# Substitutions in a minibinder against a Pantoea GNAT family N-acetyltransferase

Target sequence: MRFVSYEWPDKVEDDFANQIALELKESRSPFDPLSGVRAVMLGISNEKAEGVRITLLVEGEQVLGYALYTVSEFKDIYVLQEHRNNRYADKLLDEAKQWYRSNGTSEVEITIASTEQARRFWEHRAIHGGMGESRLLIEED

Starting binder sequence: MTPRERFRAKFNALPEEDQRELYEKFNAGRLTAEDALAGLELVSEEDSRDFQDWVARKRRENGGRVNIEDYIRA

Modelled complex:
Amino acid sequence: MRFVSYEWPDKVEDDFANQIALELKESRSPFDPLSGVRAVMLGISNEKAEGVRITLLVEGEQVLGYALYTVSEFKDIYVLQEHRNNRYADKLLDEAKQWYRSNGTSEVEITIASTEQARRFWEHRAIHGGMGESRLLIEED
Amino acid sequence: MTPRERFRAKFNALPEEDQRELYEKFNAGRLTAEDALAGLELVSEEDSRDFQDWVARKRRENGGRVNIEDYIRA
């Protein structure tokens, strides 16, 4: 099991990108605010995604999940449906936190998907404000 | 086919609920042109440029507002 990270203008390699694209076509709305940036990082769109990083958790040739983020915002975390309930989201989050620490980042904004799964995942992992604002604290290791 | 004809064809192939979602989100300013193009699987440079140029032009003409139906119906 390993992490594979890409930072724009580097893009997810074709085989991994196809696995993610097929999964999301079944599980997500085609019209969400991440559609464009995901298309860029998956090598589908030629637009710019400056500062965007995507980290994959991979076992052999299979993508287990990904995290999508910048220095200022944690945008998305996703575990493919057949790999859920193995704490892979926590592994992805920990890897992203290590990257944030290496960049001197102590806190970032997060956007929490309006699903029960996302609500449960972030409930005790993020700081939640009264206006629906949520933040991720990057504690020193 | 022209970029608009391809856009219309992709839009018309969507389930009605996805069509409505695109209208509502885009016209409310909650999707970028890139988000809309990605959701329609319109990824060629020609299709992206045509739609984005149209959006920019309509924003200038209409004081910042754009109605995506005007691109789809014409």

The target was a GNAT family N-acetyltransferase from Pantoea, and the binder was a helical miniprotein of 74 residues. The site on the target ran from helical K25 through a loop (S29, P30, F31, D32 and P33) and a helical stretch (L34 to V40) to a second loop bearing I44, S45 and E47.

All structures and binding effects described here were predicted by computation, not observed in experiments. Each step made one substitution in the running best, initially the starting design, and compared the variant with it.

## Step 1: L22F

L22, in the binder's second helix, rested against target F31. Introduced into the binder, L22F gave a predicted affinity that was severely compromised, and the starting design remained the running best. The variant could not be placed reliably on the target, so its contacts were unknown. Phenylalanine is hydrophobic like leucine, which suggested that the shape of this side chain mattered as well as its nonpolar character.

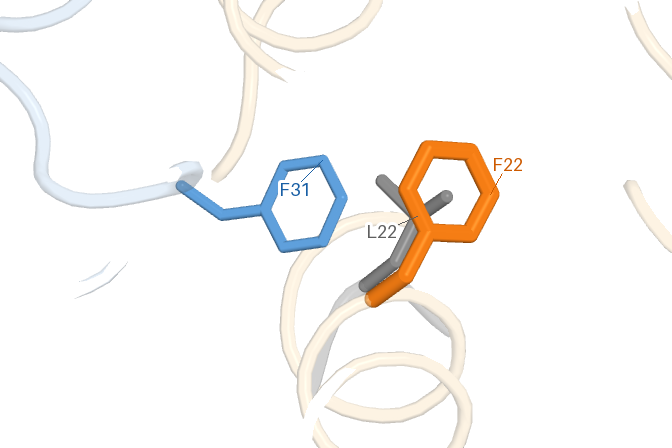
Binder substitution L22F beside target F31, with the old side chain in gray, the new one in orange and the target in blue. These views use one predicted model apiece and draw its polar contacts as dashes; the description keeps to bonds found in a majority of the models.

## Step 2: E41Q

E41, in a binder loop, formed a salt bridge with target K25. For the E41Q variant, binding was expected to be much weaker than the running best's, and glutamate stayed. No dependable model of the complex emerged. Glutamine has nearly the shape of glutamate but is neutral, so the likely cause was the loss of the negative charge facing the lysine.

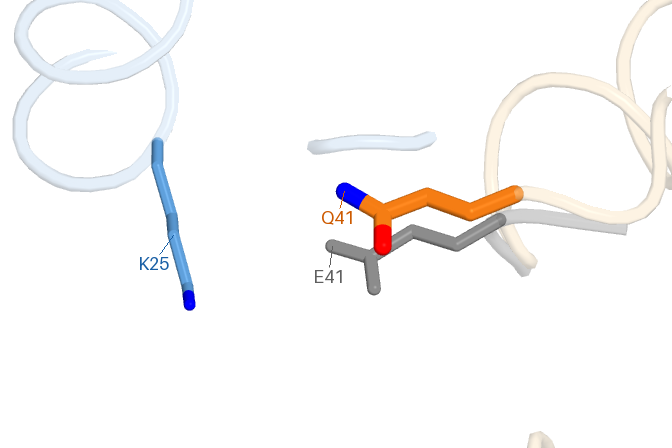
Binder substitution E41Q with target K25.

## Step 3: D18L

D18, in the binder's second helix, lay against target P30. The D18L form of the binder was predicted to grip the target more tightly, and it became the running best. L18 touched the same proline. A proline ring offers a carboxylate no hydrogen bond donor to replace the water it sheds on binding, so a nonpolar side chain was probably the better match.

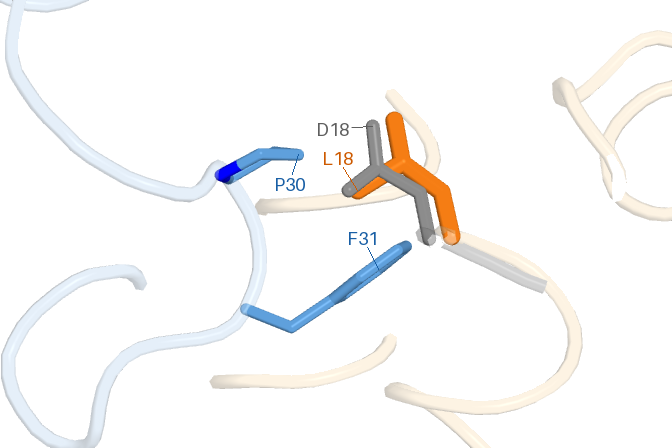
Binder substitution D18L near target P30 and F31.

## Step 4: A38Y

A38, in the binder's third helix, sat against target S35. Given A38Y, the model expected greatly diminished binding, and the substitution was dropped. Y38 reached target A39 and I44 as well as S35, while binder L31 lost its contact with target D32. The larger residue may have shifted a closely fitted interface, at a cost that its extra contacts did not repay.

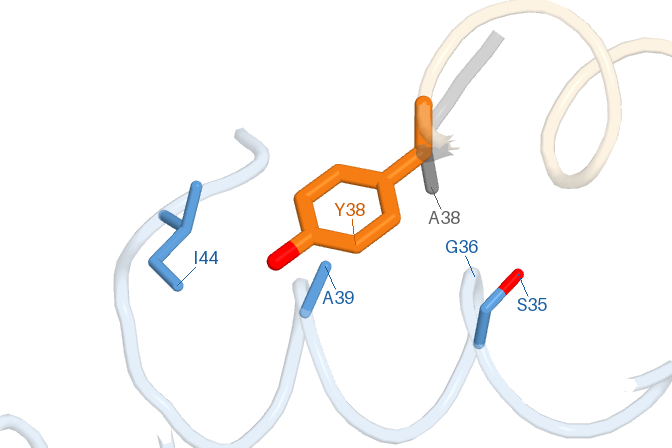
Binder substitution A38Y among target S35, G36, A39 and I44.

## Step 5: L31A

In the running best, binder loop residue L31 lay across target F31, D32 and P33. Once introduced, L31A sharply reduced the computed affinity, so leucine was retained. The variant's position on the target was uncertain. A lone methyl group probably could not cover the stretch of target loop that leucine had spanned.

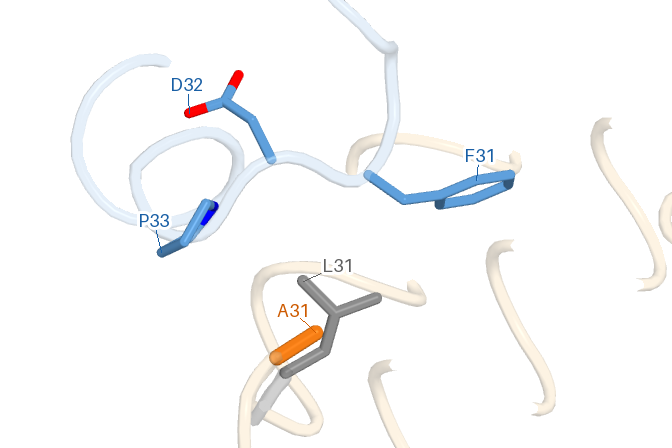
Binder substitution L31A with target F31, D32 and P33.

## Step 6: E41S

Binder E41, still paired with target K25, was next replaced by serine. For the E41S variant, predicted binding was far weaker than the running best's, and it was discarded. The model settled on no trustworthy arrangement of the two proteins. Serine is polar but, like glutamine, uncharged, so both results pointed to the salt bridge as the important feature.

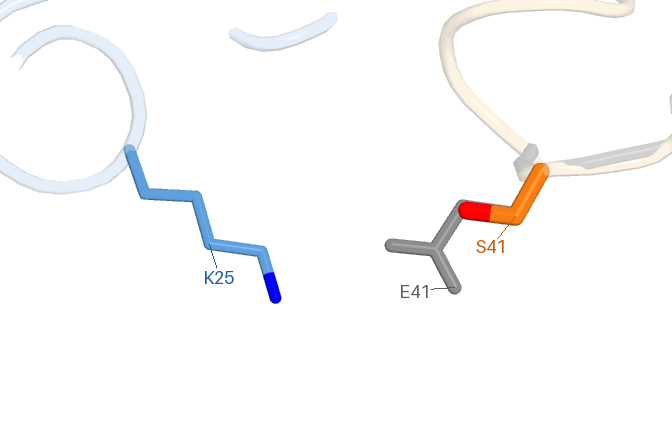
Binder substitution E41S, overlaid on the earlier design's pose, with target K25.

## Step 7: L14Y

L14, in the loop before the binder's second helix, contacted target F31. The L14Y form was modelled as holding the target more tightly, and L14Y joined D18L in the running best. Y14 kept the contact with target F31 and added one with P30. Aromatic rings sit favorably against both proline and phenylalanine, and this wider coverage plausibly explained the gain.

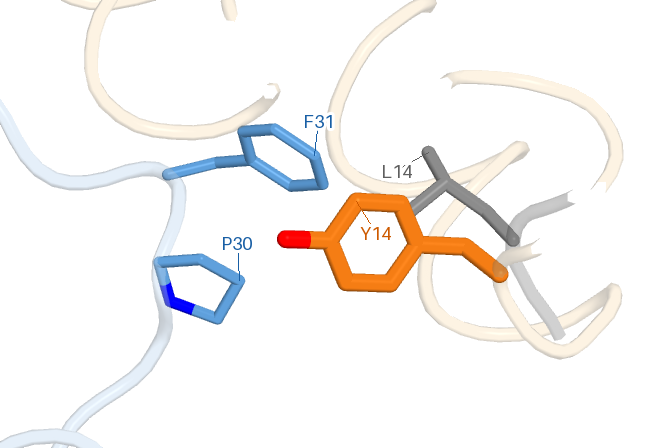
Binder substitution L14Y beside target P30 and F31.

## Step 8: D35N

D35, in the binder's third helix, touched target P33 and made a hydrogen bond to the backbone of target G36. With D35N, the model expected binding to fall steeply, and aspartate was kept. No reliable contacts could be assigned to N35. Asparagine can also accept a hydrogen bond, but a charged carboxylate is generally the stronger partner for a backbone NH, which may have been the difference.

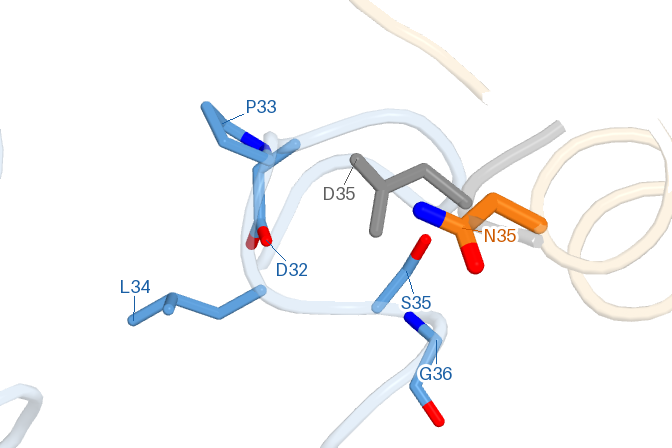
Binder substitution D35N with target D32, P33, L34, S35 and G36.

## Step 9: L22A

Binder L22, still in contact with target F31, was this time shortened to alanine. Introduced into the running best, L22A gave a predicted affinity that was badly compromised, and it was not carried forward. The bound arrangement was left unresolved. Removing most of the side chain presumably left the target's aromatic ring without part of its hydrophobic cover.

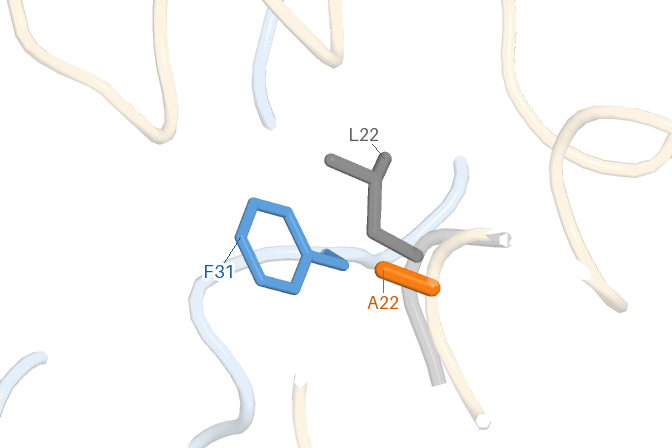
Binder substitution L22A, superimposed on the earlier design's pose, with target F31.

## Step 10: E21R

E21, in the binder's second helix, was hydrogen bonded to target S29. For the E21R variant, binding was expected to be much weaker than that of the running best, which stood unchanged. The model gave no credible placement for the variant. Arginine reverses the charge, adds length and replaces hydrogen bond acceptors with donors, and any of these could have disrupted the pairing with serine.

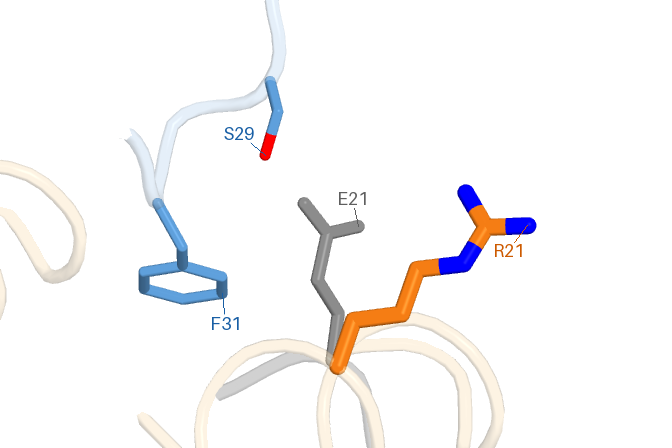
Binder substitution E21R, overlaid on the earlier design's pose, with target S29 and F31.

## Step 11: K25I

The binder's own K25, in its second helix, made a hydrogen bond to the backbone of target F31. The K25I form was predicted to grip the target far less tightly and was set aside. Its contacts could not be established. Isoleucine has no amino group to offer a backbone carbonyl, so the lost hydrogen bond was a likely cause, even with a hydrophobic target side chain nearby.

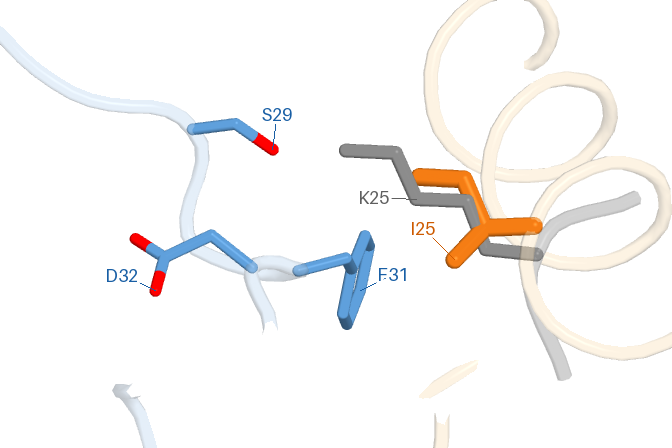
Binder substitution K25I, laid onto the earlier design's pose, with target S29, F31 and D32.

## Step 12: E34L

E34, in the binder's third helix, lay against target E47, bringing two negative charges close together. Given E34L, the model expected improved binding, and the running best became L14Y/D18L/E34L. Binder L34 still touched target E47 and now also met G36. Leucine probably helped by removing the repulsion while continuing to fill the space, although the added contact may have contributed too.

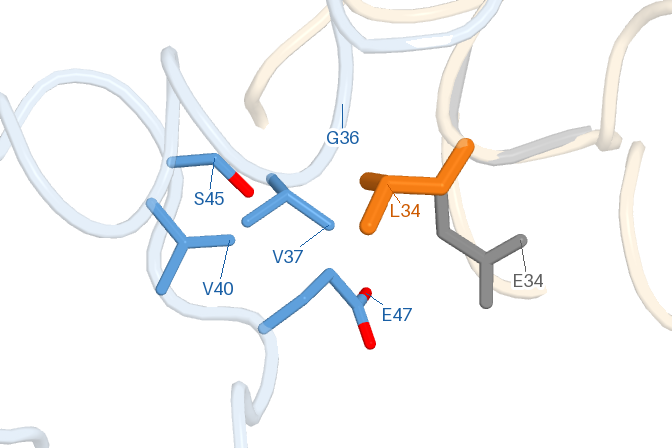
Binder substitution E34L among target G36, V37, V40, S45 and E47.

## Step 13: A38V

Binder A38, next to target S35, was changed to valine. In the binder, A38V led to a much lower computed affinity, and alanine remained. The complex could not be modelled with confidence. Together with A38Y, this suggested that the position had little room for anything beyond a methyl group. Valine's branched beta carbon is also less comfortable in a helix.

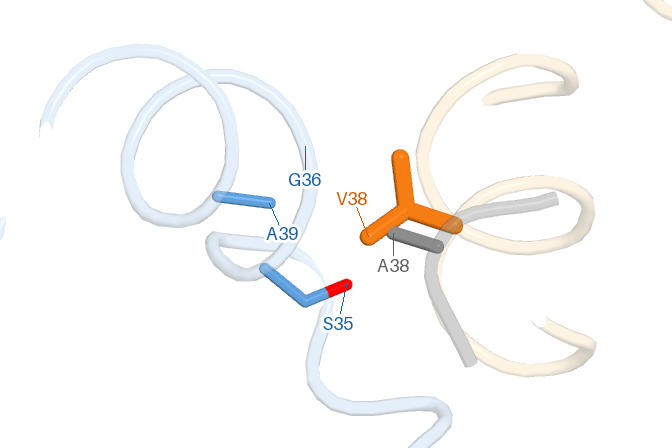
Binder substitution A38V with target S35, G36 and A39.

## Step 14: G39L

G39, in the binder's third helix, only grazed target P30 and F31. For the G39L variant, expected binding fell far below the running best's, so glycine stayed. No convincing bound structure was obtained. The absence of a side chain may have been what let the target loop approach, in which case leucine would have blocked it.

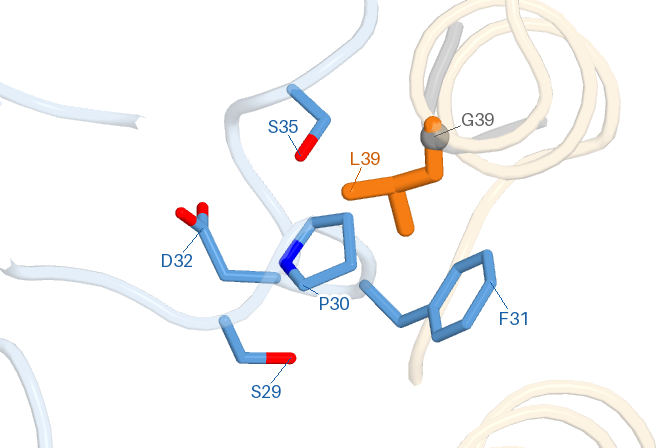
Binder substitution G39L, overlaid on the earlier design's pose, with target S29, P30, F31, D32 and S35.

## Step 15: L22I

Binder L22, the neighbor of target F31, was exchanged for its isomer isoleucine. The L22I form was predicted to hold the target much less tightly and was not kept. I22 still touched target F31, so the contacts did not explain the loss. With larger, smaller and differently branched replacements all disfavored, the position seemed to depend on leucine's particular shape.

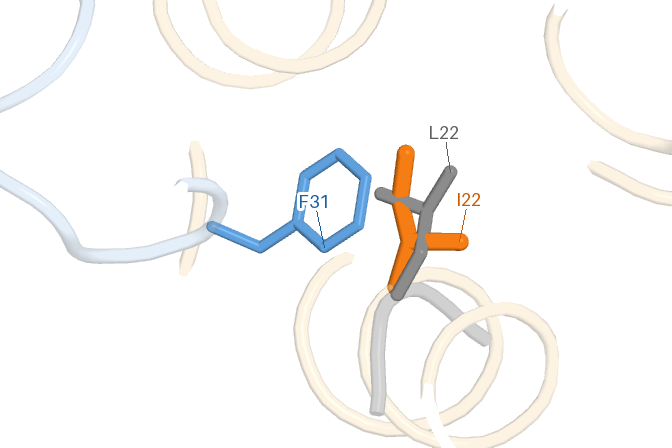
Binder substitution L22I beside target F31.

## Step 16: Q52M

Q52, in the binder's fourth helix, formed a hydrogen bond with target E47. Given Q52M, the model expected essentially unaltered binding, and the running best was retained. M52 lay against target E47 without a hydrogen bond, and binder S48 lost its own bond to that glutamate. Either those bonds contributed little or the new packing roughly made up for them.

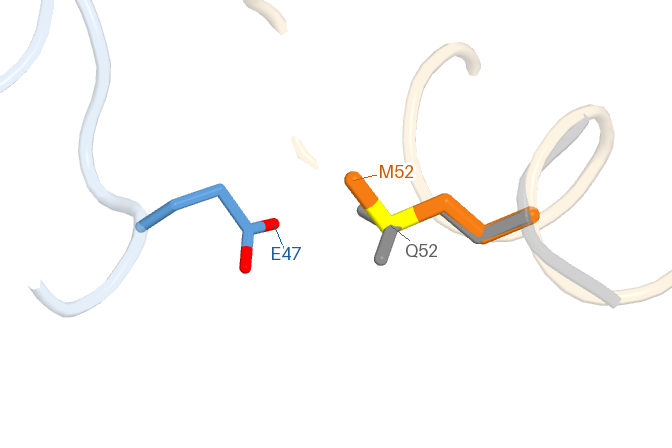
Binder substitution Q52M with target E47.

## The final design

The overall best was L14Y/D18L/E34L, which was predicted to bind far better than the starting design and had a confidently modelled interface.

Final binder sequence: MTPRERFRAKFNAYPEELQRELYEKFNAGRLTALDALAGLELVSEEDSRDFQDWVARKRRENGGRVNIEDYIRA

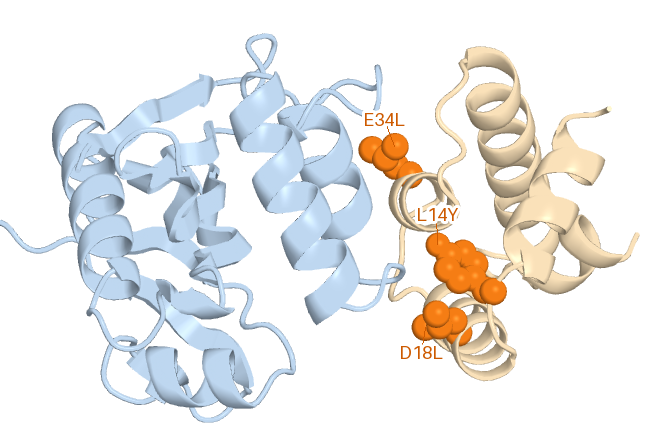
The whole final complex, with the target in pale blue, the binder in pale orange and the side chains of L14Y/D18L/E34L as orange spheres.

## What the target wanted from a binder

The predictions favored a closely fitted nonpolar surface around the target loop from P30 to P33. On the binder, this meant tyrosine at 14 spanning target P30 and F31, leucine at 18 against P30, leucine specifically at 22 against F31, and leucine at 31 along the loop. Binder L40 and V43 touched target F31 and I44 respectively, but were never varied.

Around this patch, the predictions favored matched polar partners: binder E21 for target S29, binder K25 for the backbone of target F31, binder D35 for the backbone of target G36, and binder E41 for target K25. Near target E47, they preferred leucine to glutamate at binder position 34, while position 52 accepted either glutamine or methionine.

The changes to avoid, according to the model, were neutralizing binder D35 or E41, reversing the charge of binder E21, making binder K25 nonpolar, reshaping L22, shortening L31, and adding bulk at A38 or G39, where small binder residues appeared to be part of the fit.